The binder covers a mixed surface on an esterase from Cyanobacteriota, where helices, strand edges and loops present aromatic side chains, exposed backbone and scattered charges. The binder itself is a 69-residue miniprotein with three helices. Every structure and every judgement of binding here is computed rather than measured.

Target sequence: MNYIYLHGFASGTQSRKAQYLTDRFAEIGINLITPDLNLGDFSTITLSKQLTFLQDNYGNQPCYVMGSSLGGLLATLWAIVHPGIERLVLLAPAFRFSECLQQTIGEQEIEEWKTKGTRNFYHYGFGYEIPLLYEFFLDATRHDEKKLERELPILIIHGKSDDVVLPERSREFAQERPYVDLRLVESDHSLSNIHEYIWQETQKFWQLAKQ

Starting binder: SRSDADREEKRRRLEEQLDYAVRHGDYGQLFFIMMEAAVGDVDEEMRRRIREARAAIDARRAAEAEPAQ

The predicted pose of the binder on its target:
Amino acid sequence: MNYIYLHGFASGTQSRKAQYLTDRFAEIGINLITPDLNLGDFSTITLSKQLTFLQDNYGNQPCYVMGSSLGGLLATLWAIVHPGIERLVLLAPAFRFSECLQQTIGEQEIEEWKTKGTRNFYHYGFGYEIPLLYEFFLDATRHDEKKLERELPILIIHGKSDDVVLPERSREFAQERPYVDLRLVESDHSLSNIHEYIWQETQKFWQLAKQ
Amino acid sequence: SRSDADREEKRRRLEEQLDYAVRHGDYGQLFFIMMEAAVGDVDEEMRRRIREARAAIDARRAAEAEPAQ
């Protein structure tokens, strides 16, 4: 069984959340796998390239997967093509990502991104601006997490005060999916005030709370 | 420590990017900064500054959109 954490956009394996979880899993003898979704070339990333990377490296083994924000969307998309994913824990998953990005930045900025081919984005994990290809946006429009039709245990933890990814996106996904356990909590998009709750509930949900 | 110095430098650079986004009304940069802050390594004070920056951009755009009459 592989235990995998998928980080969010412009993050990395050294983030506070990834390190916290890595340390807590290590306390119970579990090696949490934290793939670097920057793929060694942030400028050219797409959700499709990230899915190919995950499938090539982990697609032949059973997995429990946790994902945060855009990593939560990615975990959901990966579950469509990898039946060996047996359980998902999604932290403020960025459902409907391309629609929300377009609504946020507007049609003019999307057209400029397309025309110029790149748009500069600040990469917090690296600490500087990096050009990102328009193909990132275009590829994101080709994915639909609602195509996850197989039933598997899914836990979603989403902050009630999340104004980056509205909790209604998780409520919409959970609609007509009785196998989804949606938990709306007193937090924002960061979920930074509830790291211990996330850890404890993940242990229960992944059935790790044994001697 | 070296790890603390790295986090402080990244925090300082993020503040510069946040100030730039506010000065130019750049929601796209702010959106990705907000996504990064949720999954990145930022503290509670930086999250507060990000929310304030969003409010400042909202206010600026509302003022610019007001009719002349």
């Amino acid at each position: 069984m592989n235990y995998i954490y998928l980080h969010g956009f412009a993050s990395g394996t050294q983030s506070r959340k990834a390190q916290y979880l890595t340390d807590r899993f290590a306390e119970i003898g579990i090696n949490l796998i934290t793939p670097d979704l920057n793929l060694g070339d942030f400028s050219t990333i797409t959700l499709s390239k990230q899915l190919t990377f995950l499938q090539d490296n982990y697609g032949n083994q059973p997995c429990y997967v946790m994902g945060s924000s855009l990593g939560g969307l990615l975990a959901t998309l990966w579950a469509i093509v990898h039946p060996g994913i047996e359980r998902l824990v999604l932290l403020a998953p960025a459902f409907r990502f391309s629609e929300c990005l377009q609504q946020t930045i507007g049609e003019q900025e999307i057209e400029e991104w397309k025309t110029k081919g790149t748009r500069n984005f600040y990469h917090y994990g690296f600490g500087y601006e990096i050009p990102l290809l328009y193909e990132f946006f275009l590829d994101a429009t080709r994915h639909d997490e609602k195509k996850l039709e197989r039933e598997l245990p899914i836990l979603i933890i989403h902050g009630k005060s999340d104004d980056v990814v509205l909790p209604e996106r998780s409520r919409e996904f959970a609609q007509e999916r009785p196998y989804v356990d949606l938990r709306l909590v007193e937090s924002d998009h960061s979920l930074s005030n509830i790291h211990e709750y996330i850890w404890q509930e993940t242990q229960k949900f992944w059935q790790l709370a044994k001697q | 420590s070296r790890s603390d110095a790295d986090r402080e430098e990244k925090r300082r650079r993020l503040e510069e990017q946040l100030d730039y986004a506010v000065r130019h009304g750049d929601y796209g940069q702010l959106f990705f900064i907000m996504m990064e802050a949720a999954v990145g390594d930022v503290d509670e004070e930086m999250r507060r500054r990000i929310r304030e920056a969003r409010a400042a951009i909202d206010a600026r755009r509302a003022a610019e959109a007001e009719p002349a009459q």

Each variant is made from the best design so far, called the working design, and compared with it. Mutations always refer to the binder.

A38R replaces a small helix 2 residue that rests against the target's H189 and S190. Predicted recognition is poorer than in the starting design. No reliable pose emerges, so the cause is uncertain, but a long cation may fit badly near the target's K17.

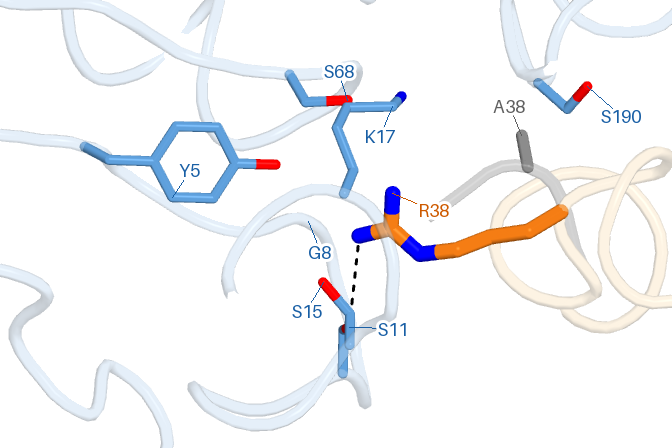
A38R near target S11, K17, S68 and S190, with the old side chain gray, the new one orange and target residues blue. In every panel, a dashed line is a polar contact in that particular model; the discussion ignores those that don't recur across predictions.

V39N alters the next residue, which only grazes the target's S11, S68 and S69. Carrying it, the binder is predicted to interact more strongly, and this becomes the working design. The asparagine packs against target S11 and hydrogen-bonds to it, suggesting that an amide suits this serine-rich spot better than a hydrocarbon.

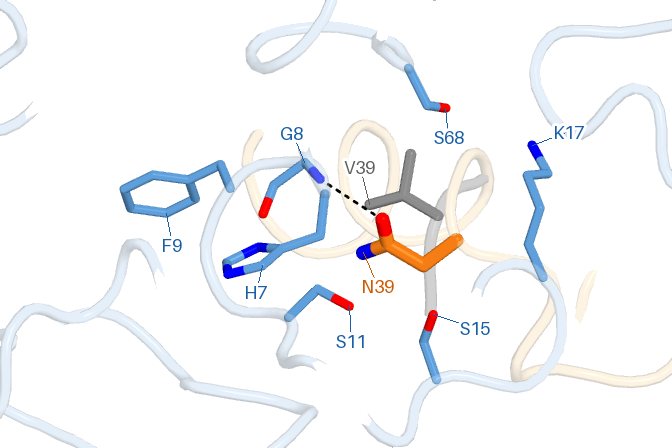
V39N with target S11, S15 and S68.

Q17V shortens a helix 1 residue lying against the target's Y122 and E129. The computed verdict is a gain, and the mutation stays. Valine touches only Y122, while the binder's Q29 now packs on target F121 and Y122. The smaller side chain may let this neighbour settle against the strand.

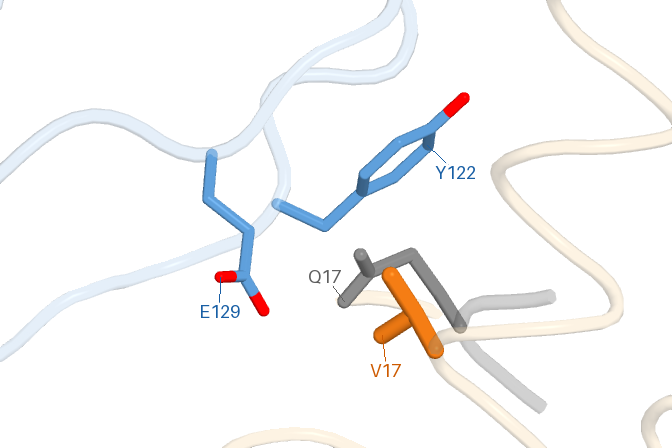
Q17V with target Y122 and E129.

L14V/E36Q changes a helix 1 leucine that contacts target Y122 and Y124, and a helix 2 glutamate that contacts A10 and Y124 and bonds to the Y124 backbone. Predicted recognition improves greatly, and both mutations are kept. V14 retains both tyrosines, while Q36 adds packing on target F9 and a hydrogen bond to the Y122 backbone. An amide can both donate and accept hydrogen bonds, which plausibly suits exposed backbone, although neither mutation is tested alone.

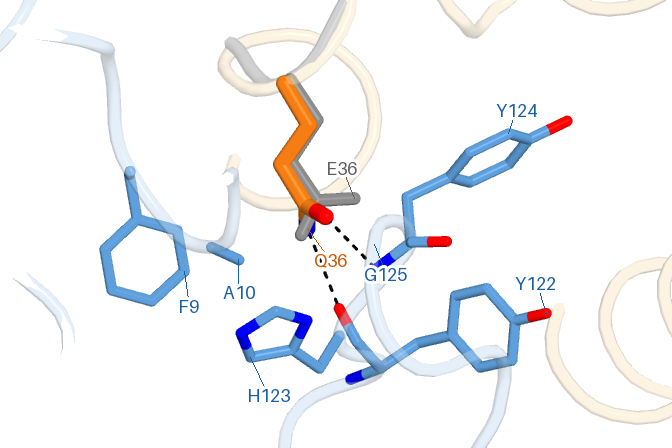
E36Q with target F9, A10, Y122 and Y124.

Q36Y/N39V replaces that glutamine and the nearby asparagine, which by now bonds to target S11 and the backbone of G8 and F9. The modelled interaction is far weaker, with no dependable pose. Losing two amides and adding a bulky ring probably disrupts this polar network, but the share of each mutation is unknown.

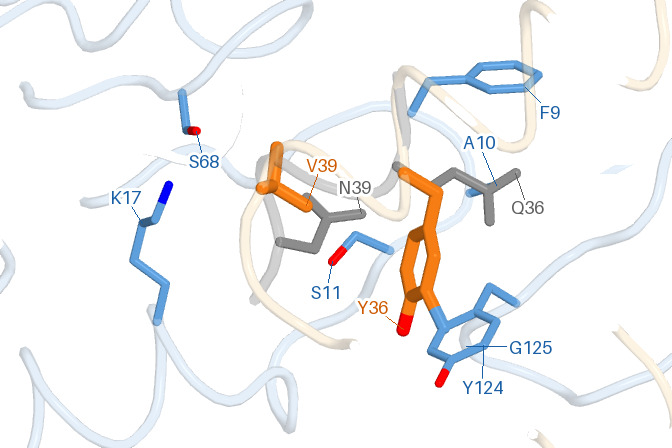
Q36Y/N39V with target F9, A10, S11 and Y124.

R7F exchanges a helix 1 arginine that has no steady partner on the target. The prediction is a loss. Phenylalanine finds no partner either, and the binder's F31 slips off target V164 while its G28 gains a bond to E109. These distant shifts do not clearly explain the result.

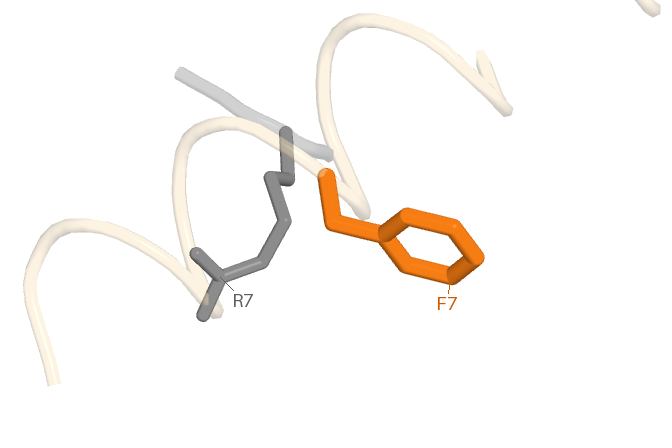
R7F, with no target residue close enough to be drawn.

S1H changes the first residue, which makes no lasting contact with the target. Predicted recognition about equals that of the working design, which stays as it is. Histidine also remains free, consistent with a terminus that contributes little.

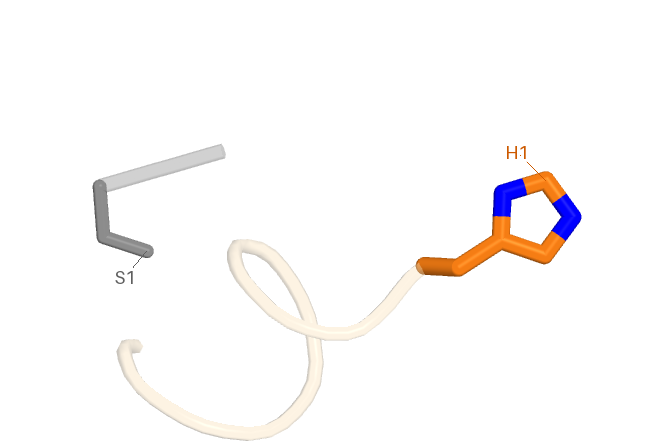
S1H, with the old binder laid onto the new pose and no target residue close enough to be drawn.

R13M/Q29M replaces a helix 1 arginine bonded to the backbone of target G127, and a helix 2 glutamine that packs on F121 and Y122 and bonds to the Y122 backbone. The modelled interaction roughly matches that of the working design, so the pair is not adopted. M13 only skims the target, while M29 preserves the aromatic packing. The two lost hydrogen bonds appear dispensable, or else their loss is offset.

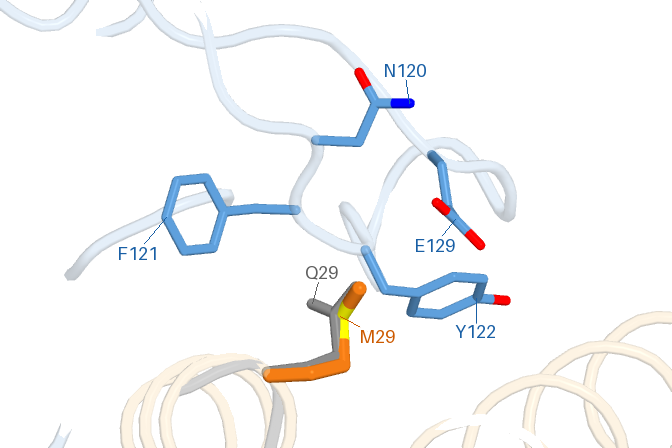
Q29M with target F121 and Y122.

R2L/R7F/A38E changes two arginines without steady target contacts, along with the alanine whose backbone now bonds to target K17 and S68. The computed verdict is a gain, and all three carry forward. L2 meets target Q14 and Q19, F7 packs on S15, R16 and Q19, and the binder's D4 pairs with R16. E38 hydrogen-bonds to target S11, S68 and the G8 backbone, donors that should suit a carboxylate. No single mutation can be credited, but since R7F alone was a predicted loss, its effect seems to depend on its companions.

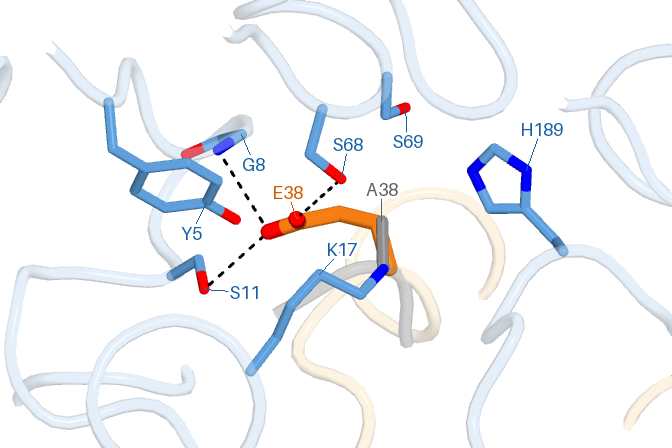
A38E with target G8, S11, K17, S68 and S69.

D26K/I57M replaces a loop aspartate, salt-bridged to target R119 though close to E109, and a helix 3 isoleucine resting on target T104. Predicted recognition is far poorer. K26 hardly reaches either charged residue, and M57 has no steady contact. The broken salt bridge is a likely cause, though the lost packing may contribute.

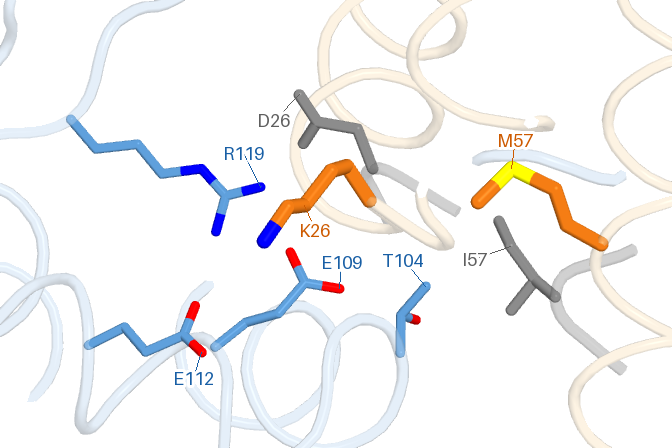
D26K/I57M with target T104, E109 and R119.

S1H is tried again, now that the serine brushes target Q19. The modelled interaction about matches that of the working design, and serine stays. Histidine packs on target Q19 and D23 and hydrogen-bonds to D23, but such contacts at a presumably mobile chain end seem to be worth little.

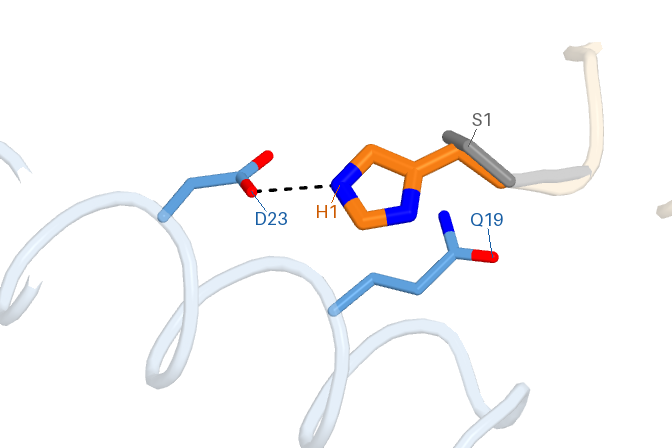
S1H with target Q19 and D23.

L2F/R61Y replaces the leucine that contacts target Q14 and Q19, and a helix 3 arginine that just reaches Q103. The prediction is a loss. Neither ring finds a steady partner, the binder's D4 loses target R16, and its F7 leaves S15 and Q19. The larger residue at position 2 may unseat the N-terminal segment, although R61Y cannot be excluded.

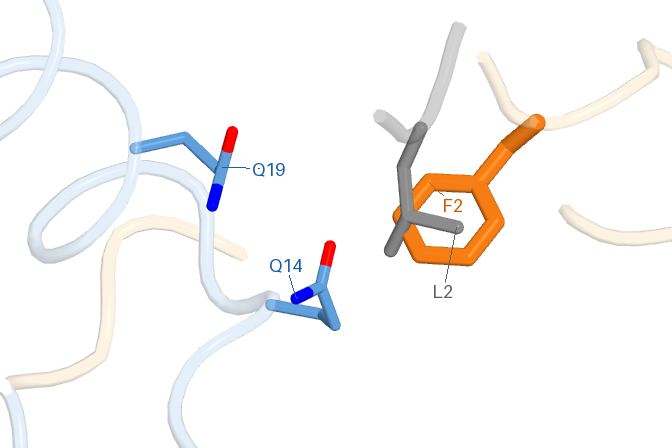
L2F with target Q14 and Q19.

D26Y changes only the aspartate paired with target R119. Predicted recognition is far poorer. Tyrosine makes marginal contact with R119 and E109, and the binder's distant L2 and F7 lose some contacts too. Both replacements tried at position 26 remove the acid and accompany large losses, which suggests that the salt bridge outweighs any repulsion from E109.

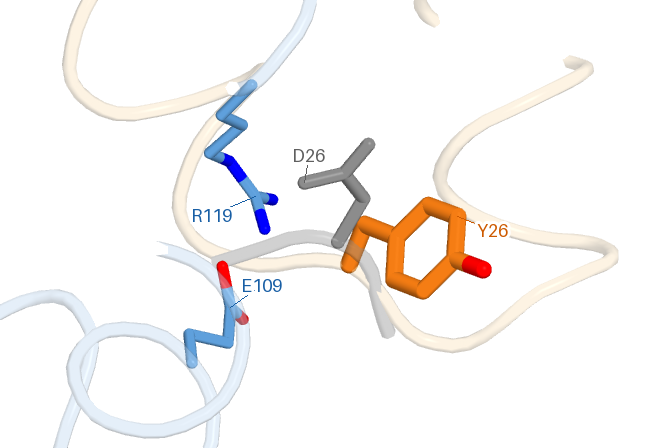
D26Y with target E109 and R119.

F31W/F32V/E38D alters three helix 2 residues. F31 lies on target F97, C100, L101 and T104, F32 nestles among F9, F97, L101, W113, F121 and F136, and E38 bonds to G8, S11 and S68. The modelled interaction is far weaker. W31 keeps the old partners and adds V164, but V32 retains only F9 and F121, and D38 loses the hydrogen bonds. An underfilled hydrophobic pocket and an acid one carbon too short are both plausible causes.

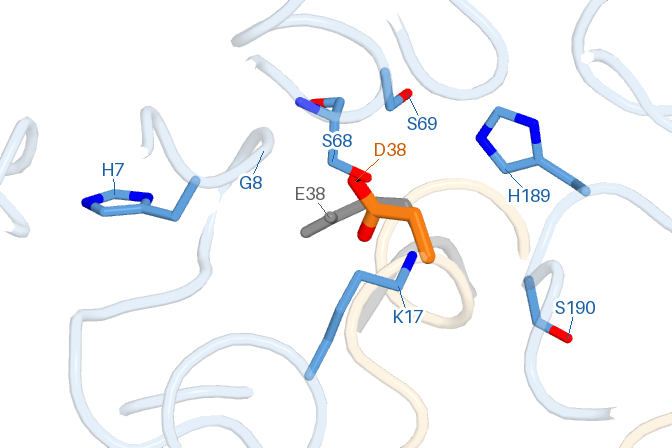
E38D with target G8, K17, S68 and H189.

L2Y/F32D replaces the leucine beside target Q14 and Q19 and the phenylalanine in that hydrophobic pocket. The computed verdict is a large loss, and no trustworthy pose results. Burying a carboxylate among nonpolar side chains should be costly, and as with valine, the large ring is gone. The tyrosine at position 2 may add to the damage.

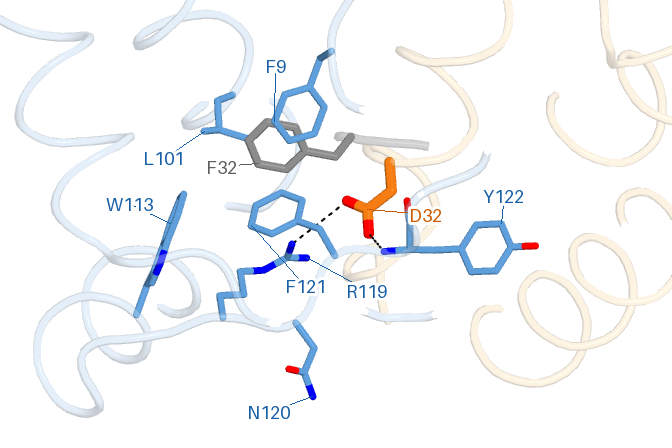
F32D with target F9, L101, W113 and F121.

M35H/G40V changes a helix 2 methionine packed on target F97 and V164, and a loop glycine in slight contact with R16, K17, S190, S192 and H195. Predicted recognition improves, and both mutations are kept. H35 holds the same two partners and V40 packs on target Y124, while the binder's E38 gains a salt bridge to K17 and contact with H189. Added packing and a better-seated glutamate may explain the gain, which belongs to the pair.

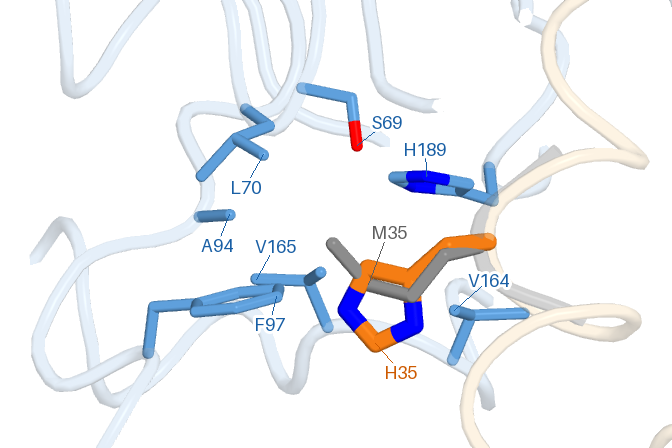
M35H with target F97, V164 and H189.

This variant is the best overall, with a confidently modelled interface and predicted binding far better than at the start. It carries R2L/R7F/L14V/Q17V/M35H/E36Q/A38E/V39N/G40V.

Final binder: SLSDADFEEKRRRVEEVLDYAVRHGDYGQLFFIMHQAENVDVDEEMRRRIREARAAIDARRAAEAEPAQ

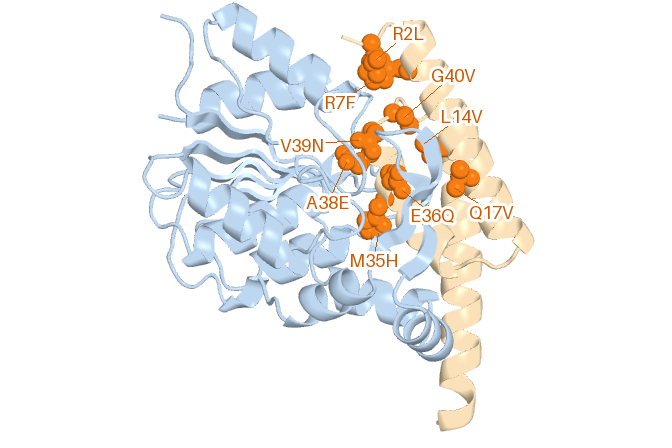
The final complex, with the target pale blue, the binder pale orange and side chains that differ from the start as orange spheres.

For this target, the predictions favor a binder whose second helix combines aromatic packing with polar groups of the right reach. Binder F31 and F32 cover the hydrophobic patch around target F97 and L101. Q36 bonds to the backbone of target Y122 and Y124, N39 to S11, and E38 to G8, K17 and S68. In the preceding loop, binder D26 supplies an acid for target R119. Around this core, the predictions favor valines at binder positions 17 and 40 against the target's tyrosines and, in combination, L2 and F7 near target Q14 and Q19. Binder position 1 appears indifferent to the change tried.

The predictions disfavor losing the acid at binder position 26 or placing arginine at 38. On the less direct evidence of combined mutations, they also disfavor a small or charged residue at 32, a shorter acid at 38, an aromatic ring at 2, and giving up the amides at 36 and 39.